# Substitutions at the interface of a minibinder and a 4Fe-4S ferredoxin

## The starting design

The starting design was an 88-residue helical minibinder directed at a 4Fe-4S ferredoxin, an iron-sulfur binding protein from Nautiliaceae. All structures and binding outcomes described here were computed, and none came from experiment.

Target sequence: MDKSRRNFFRRVKNSPFKSFIFPPYYEKKEDFLKCNECKSKDCLIACNEKIIYIEEEKPIIKFGINGCTFCDDCANACPNDVLNIHHKKNKLNAEILINPKKCIAHNQTICFSCQDICEENAIIYKGMFNPIIDLEKCTACGFCISVCPTNAIEVKIV

Starting binder sequence: SPYVEKAMKDYYDAVKEIIEENKGKPVNPEMRYQVRFVLVRLVKTFRKLGEKEKGIEVLEQIKDYLKEQGREKLEKLTQLIMERFKNN

Predicted starting complex, target first:
């Protein structure tokens, strides 16, 4: 393995686009560099779910009690065309996963909390147990995270 | 059916209770969570029952109630969920 290949992986890990979840209205992640010139951060104010925060001058999503409703308001508020409804994505840049060691439904206790809140019906059970997430249906909206009684739902940024 | 009419009433009343308990408070993340939970459950219930049109009817009633209560942000949330239900 040559040094050139090893240095490439090191550069990717240290890129200015750290593993963040972005509002789903961008064309390319590099476009968020334009947010260094943005003073207003109107996208943060426009988020009705209050899940947008500013990190390294960029709007990022941190899930709380709520998730992303895909309401377009942050895109409509962006004055710099970094967030734009014409670049709307069907899902956030994340994968939602259930940790079977923490999930009580994987450990023989009946629980439907995540399925109950999932608007996309992305939570699939085998009978009454062992829920898994259908990543083709899941929008990574994040609403299921706060309802999990054992914090078994994990987020992998993609 | 009597189950459908009861479900319509129960979901409407659940939203009404949330609004009554939060009278005078601005819309906040917890209030949005509670209303959204009811609306998502409503959609899933009426889809499972094969009663999409009745589900849309009660969503319209909820939207109108929220408008009458001056809860514009919750009215918009209801509209967003209702449009998705109509289109799926």

The binder met the target through helices 2 and 4. At one end of helix 2, P29 rested against target K50 and made a backbone hydrogen bond to target N66, while R32 formed a salt bridge with target E49. Further along, Y33, F37 and V40 covered nonpolar side chains of the target, namely I65, V147 and I117. Binder R36 and R41 paired with target E119 and D116, and binder K44 made hydrogen bonds nearby.

From helix 4, K76 paired with target D73, L80 lay against target T69 and C71, and R84 reached target T69 and E119. Each variant was built on the running best, initially this design, and compared with it.

## The middle of helix 2 and the flanking arginines

With R36→Q and V40→A taken together, the first variant may well have bound the target far less tightly than the running best. Binder R36 had formed a salt bridge with target E119 and leaned on F143, while V40 had fitted against target I117 and E119. The variant could not be placed on the target with confidence. Glutamine lacks the charge and alanine covers less surface, so either change could have weakened the hold around E119.

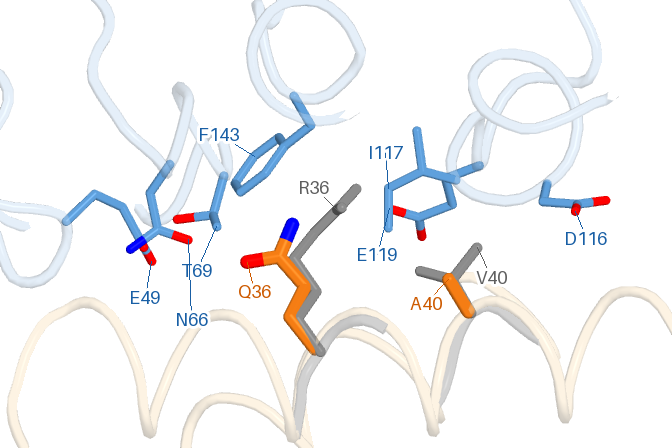
V40→A and R36→Q laid onto the earlier pose near target I117, E119 and F143, with old side chains in gray, new ones in orange and target residues in blue. The close-ups each come from a single predicted structure, whose polar contacts are dashed; the discussion ignores those that don't recur across predictions.

Predicted binding after R32→T and R84→H deteriorated sharply. Binder R32 had paired with target E49 and hydrogen-bonded to the backbone of N48, and R84 had linked the backbone of target T69 with the carboxylate of E119. No reliable pose emerged. Threonine and histidine are both shorter than arginine, and histidine is mostly uncharged at neutral pH, so neither was likely to reproduce those links.

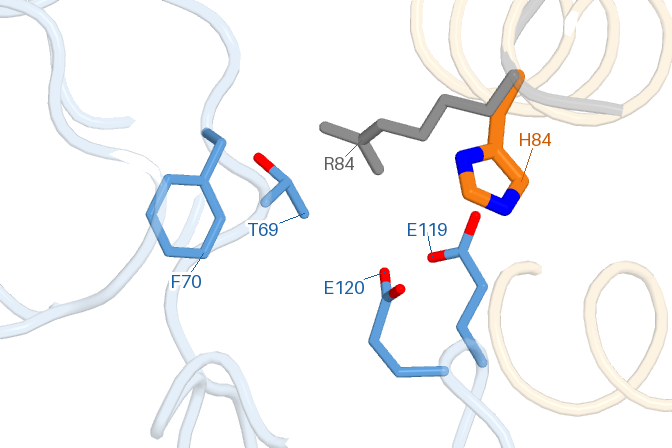
R84→H laid onto the earlier pose, near target T69, F70 and E119.

When F37→V and K44→H were introduced, the model made the binder a much looser partner. Binder F37 had covered target I117, and K44 had lain along target D116 while hydrogen-bonding to N121 and the backbone of Q115 and C118. Neither replacement kept a consistent contact, and binder R32 also lost its hydrogen bond to target N48. A smaller nonpolar group and a ring in place of a flexible amine probably both fell short of their partners.

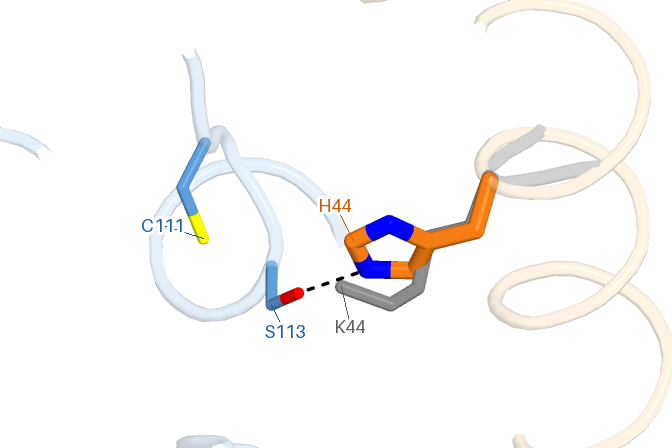
K44→H, with the old binder laid onto the new pose, near target C111 and S113.

The form carrying R36→I and R47→E was predicted to grip the target far less tightly, and its position was uncertain. Isoleucine at binder position 36 could not preserve the salt bridge with target E119. Binder R47 had only grazed target N121, but glutamate there put a negative charge near an acidic stretch of the target, which may have added to the loss.

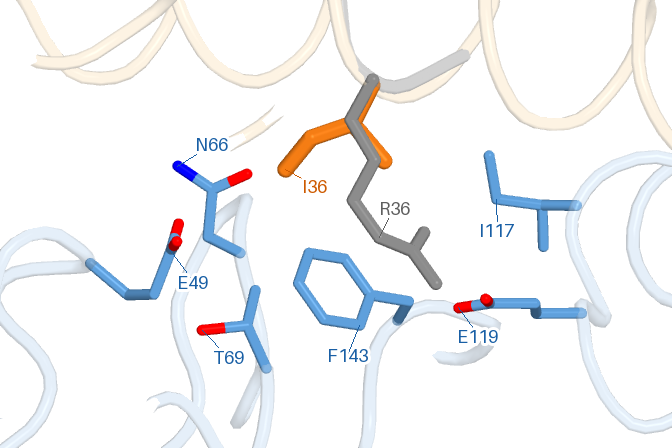
R36→I laid onto the earlier pose, near target I117, E119 and F143.

## The start of helix 2 and the contacts around D116 and E119

Where P29→K and R41→M were made, computed affinity fell steeply, and the model settled on no dependable arrangement. Binder P29 had sat against target K50, so lysine there may have brought like charges together. Methionine kept much of the length of binder R41 but could not replace its salt bridge with target D116.

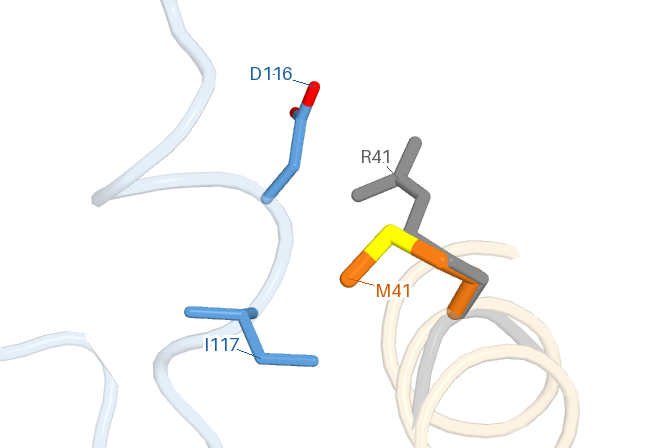
R41→M laid onto the earlier pose, near target D116 and I117.

Against the running best, P29→L with R41→Q likely lost on binding by a wide margin. Binder L29 touched target E49 and K50, but the backbone hydrogen bond to N66 was gone. Binder Q41 hydrogen-bonded to the backbone of target D116 in place of the salt bridge. Binder V40 also came away from target I117, and K44 from Q115 and D116. This suggested that a neutral hydrogen bond held that part of the helix less firmly than a charge pair, although the leucine may have shared the blame.

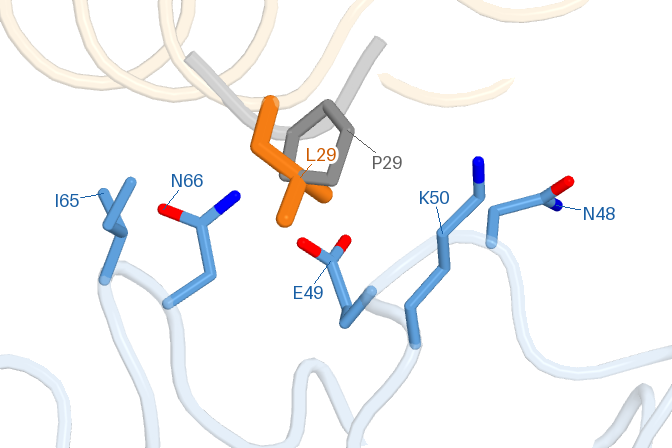
P29→L near target E49, K50 and N66.

The variant combining R36→W and L80→N may well have bound far more weakly than the running best, and no trustworthy pose was found. Tryptophan might in principle lie against target F143, as binder R36 had, but it offered no charge to E119. Asparagine replaced the nonpolar surface that binder L80 had presented to target T69 and C71. The starting design remained the running best.

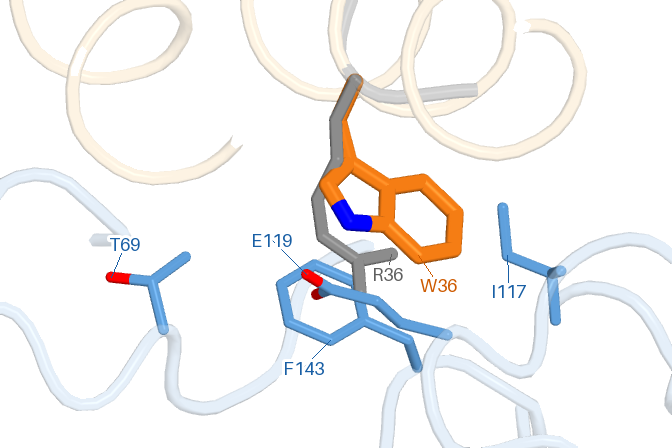
R36→W laid onto the earlier pose, near target I117, E119 and F143.

## Positions in and around the binding face

Modelled binding after V38→T and K48→E improved. Neither of these helix 2 positions made a lasting contact with the target, before or after substitution. The contact gained lay elsewhere, between binder F37 and target D116. A small adjustment of the helix was possible, but the contacts did not explain the result or show which substitution mattered. Both were carried forward in the new running best.

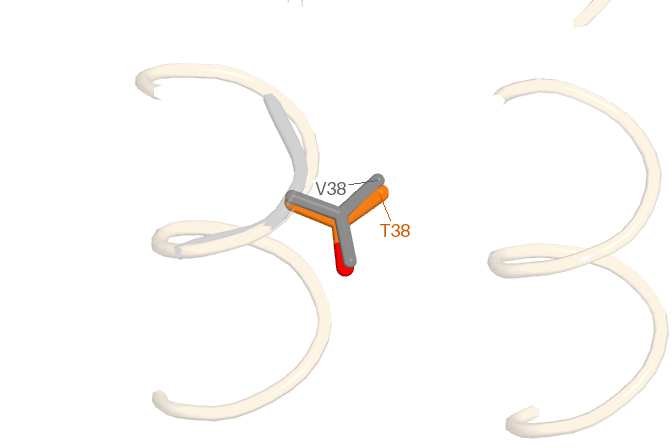
V38→T, with no target residue close enough to be drawn.

With R32→I and V40→K engineered into it, the binder was expected to be a much looser partner, and its placement became unreliable. Isoleucine removed the salt bridge between binder R32 and target E49. Lysine at position 40 was close to target E119, but it replaced a compact valine that had also fitted against I117. A long, charged side chain may have suited that spot poorly, though its effect could not be separated from the loss of R32.

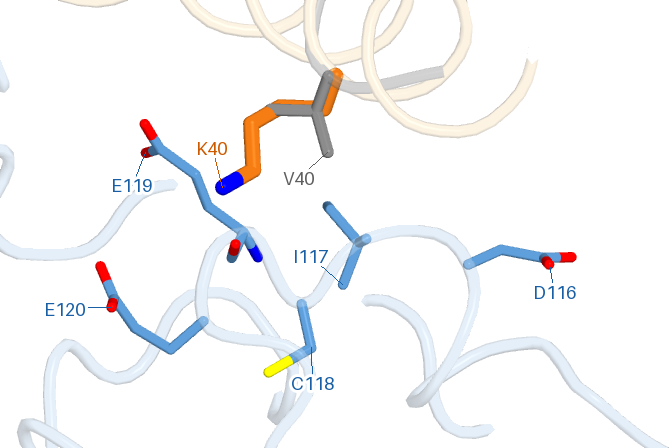
V40→K laid onto the earlier pose, near target D116, I117 and E119.

The form bearing V43→K and Q79→N gripped the target more tightly in the prediction. Binder V43 had not engaged the target, whereas K43 formed a salt bridge with target E119, joining R36 and R84. Position 79, on helix 4, stayed out of contact, and binder R84 gained a hydrogen bond to the backbone of target F70. The added charge pair, made without giving up an existing contact, was the most plausible cause, but it was not tested alone. Both substitutions were kept in the running best.

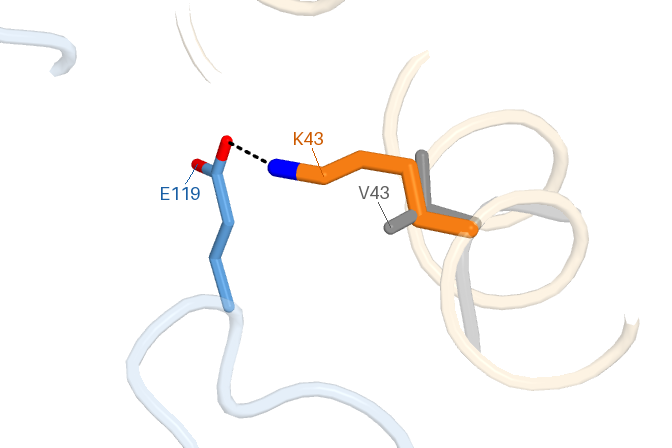
V43→K beside target E119.

## Position 41 and the contacts near E49 and K50

Where P29→E and R41→L were made, predicted affinity declined. Binder E29 kept the contacts of proline with target K50 and N66 and added a salt bridge with K50. Binder L41 still touched target D116 but could not pair with its charge, and R32 lost its close fit against target E49. The new salt bridge apparently did not make up for what was given up.

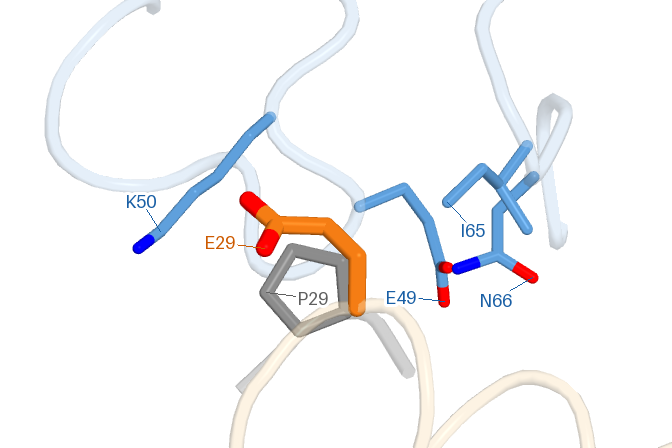
P29→E near target E49, K50 and N66.

Set against the running best, R41→S with K73→Y likely lost on binding. Serine at position 41 no longer reached target D116. On helix 4, binder K73 had hydrogen-bonded to target N48, whereas Y73 lay against N48 and E49 and hydrogen-bonded to E49 and T69.

The surrounding contacts also rearranged. Binder R32 and R36 gained hydrogen bonds to the backbone of target E49 and I117, and binder L77 met target T69. In turn, binder R32 drew away from target N48, L80 from T69, and R84 from F70. The contacts of the tyrosine seemed insufficient to offset these losses and that of the D116 salt bridge.

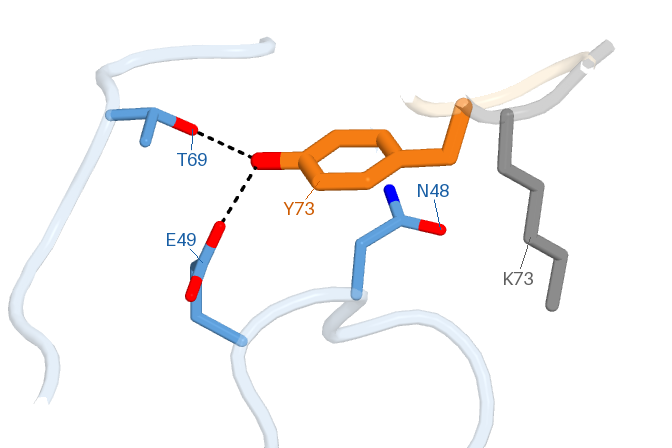
K73→Y near target N48, E49 and T69.

## The aromatic residues, R84 and K44

Taken together, F37→S and R84→L may well have weakened binding greatly, leaving no pose that could be trusted. Serine removed the ring that had covered target D116 and I117. Leucine could supply neither the hydrogen bonds from binder R84 to the backbone of target T69 and F70 nor its salt bridge with E119.

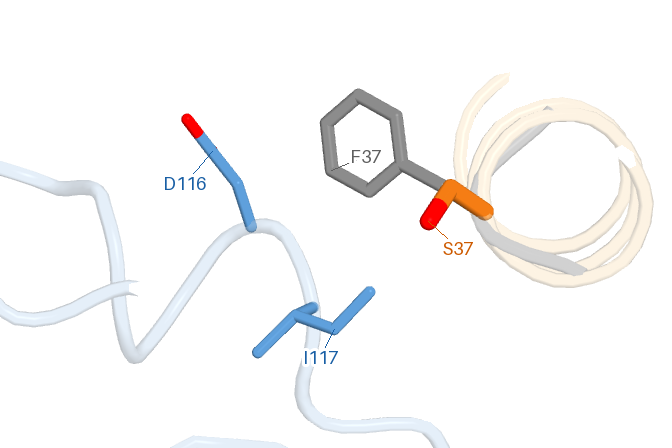
F37→S laid onto the earlier pose, near target D116 and I117.

Computed binding after R41→I and R84→Y deteriorated markedly, and the binder could not be reliably positioned. The pair removed salt bridges to both target D116 and E119. Tyrosine can donate a hydrogen bond, but it lacks the charge and the multiple donors that let arginine serve a carboxylate and the backbone at once.

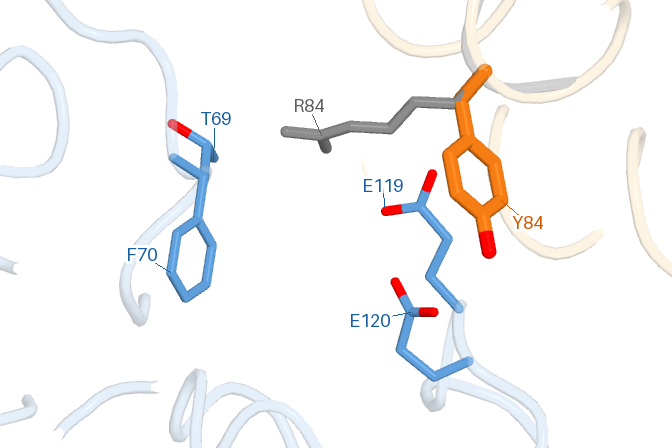
R84→Y laid onto the earlier pose, near target T69, F70 and E119.

When Y33→F and K44→Y were built in, the binder was predicted to be a far looser partner. Binder Y33 had rested on target I65 and V147, and K44 had engaged target D116, C118 and N121. The pose shifted, neither new residue held a persistent contact, and binder R32 fitted less closely against target E49. Since both histidine and tyrosine at position 44 accompanied large losses, a ring may be a poor stand-in for this lysine. A role for the hydroxyl of Y33 could not be excluded.

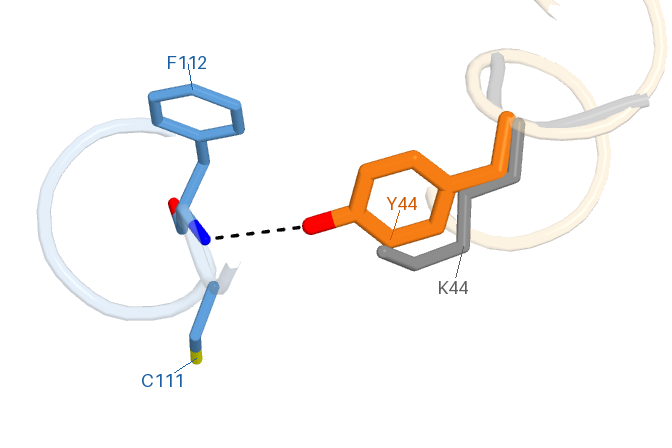
K44→Y, with the old binder laid onto the new pose, near target C111 and F112.

## The final design

The best design overall carried V38→T, V43→K, K48→E and Q79→N. It was predicted to bind better than the starting design, with a confidently modelled interface.

Final binder sequence: SPYVEKAMKDYYDAVKEIIEENKGKPVNPEMRYQVRFTLVRLKKTFRELGEKEKGIEVLEQIKDYLKEQGREKLEKLTNLIMERFKNN

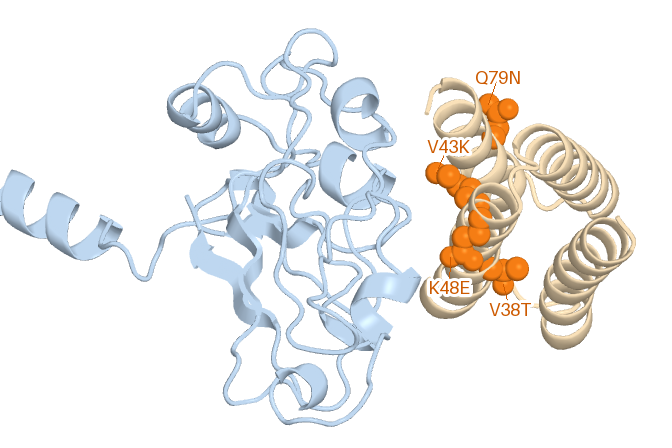
The final complex, with the target in pale blue, the binder in pale orange and the side chains that differ from the start as orange spheres.

## What the target wants from a binder

The predictions favored long, positively charged side chains facing the acidic residues of the target. In the final design, binder R36, K43 and R84 met target E119, R41 met D116, R32 met E49 and K76 met D73. Binder K44 and R84 also supplied hydrogen bonds to the target backbone. Among these charges, the favored design kept nonpolar cover: aromatic rings at 33 and 37 over target I65, V147 and I117, a compact valine at 40, leucine at 80, and proline at 29 beside target K50.

Because substitutions came in pairs, the contribution of any single position remained an inference. Even so, every variant that replaced binder R32, R36, R41, K44 or R84, shrank F37, or changed P29 or V40 was predicted to bind less well. The predictions therefore argued against trading these residues away, even for new contacts elsewhere. They favored leaving the interface intact and changing positions not yet in contact, including one from which a lysine could reach target E119.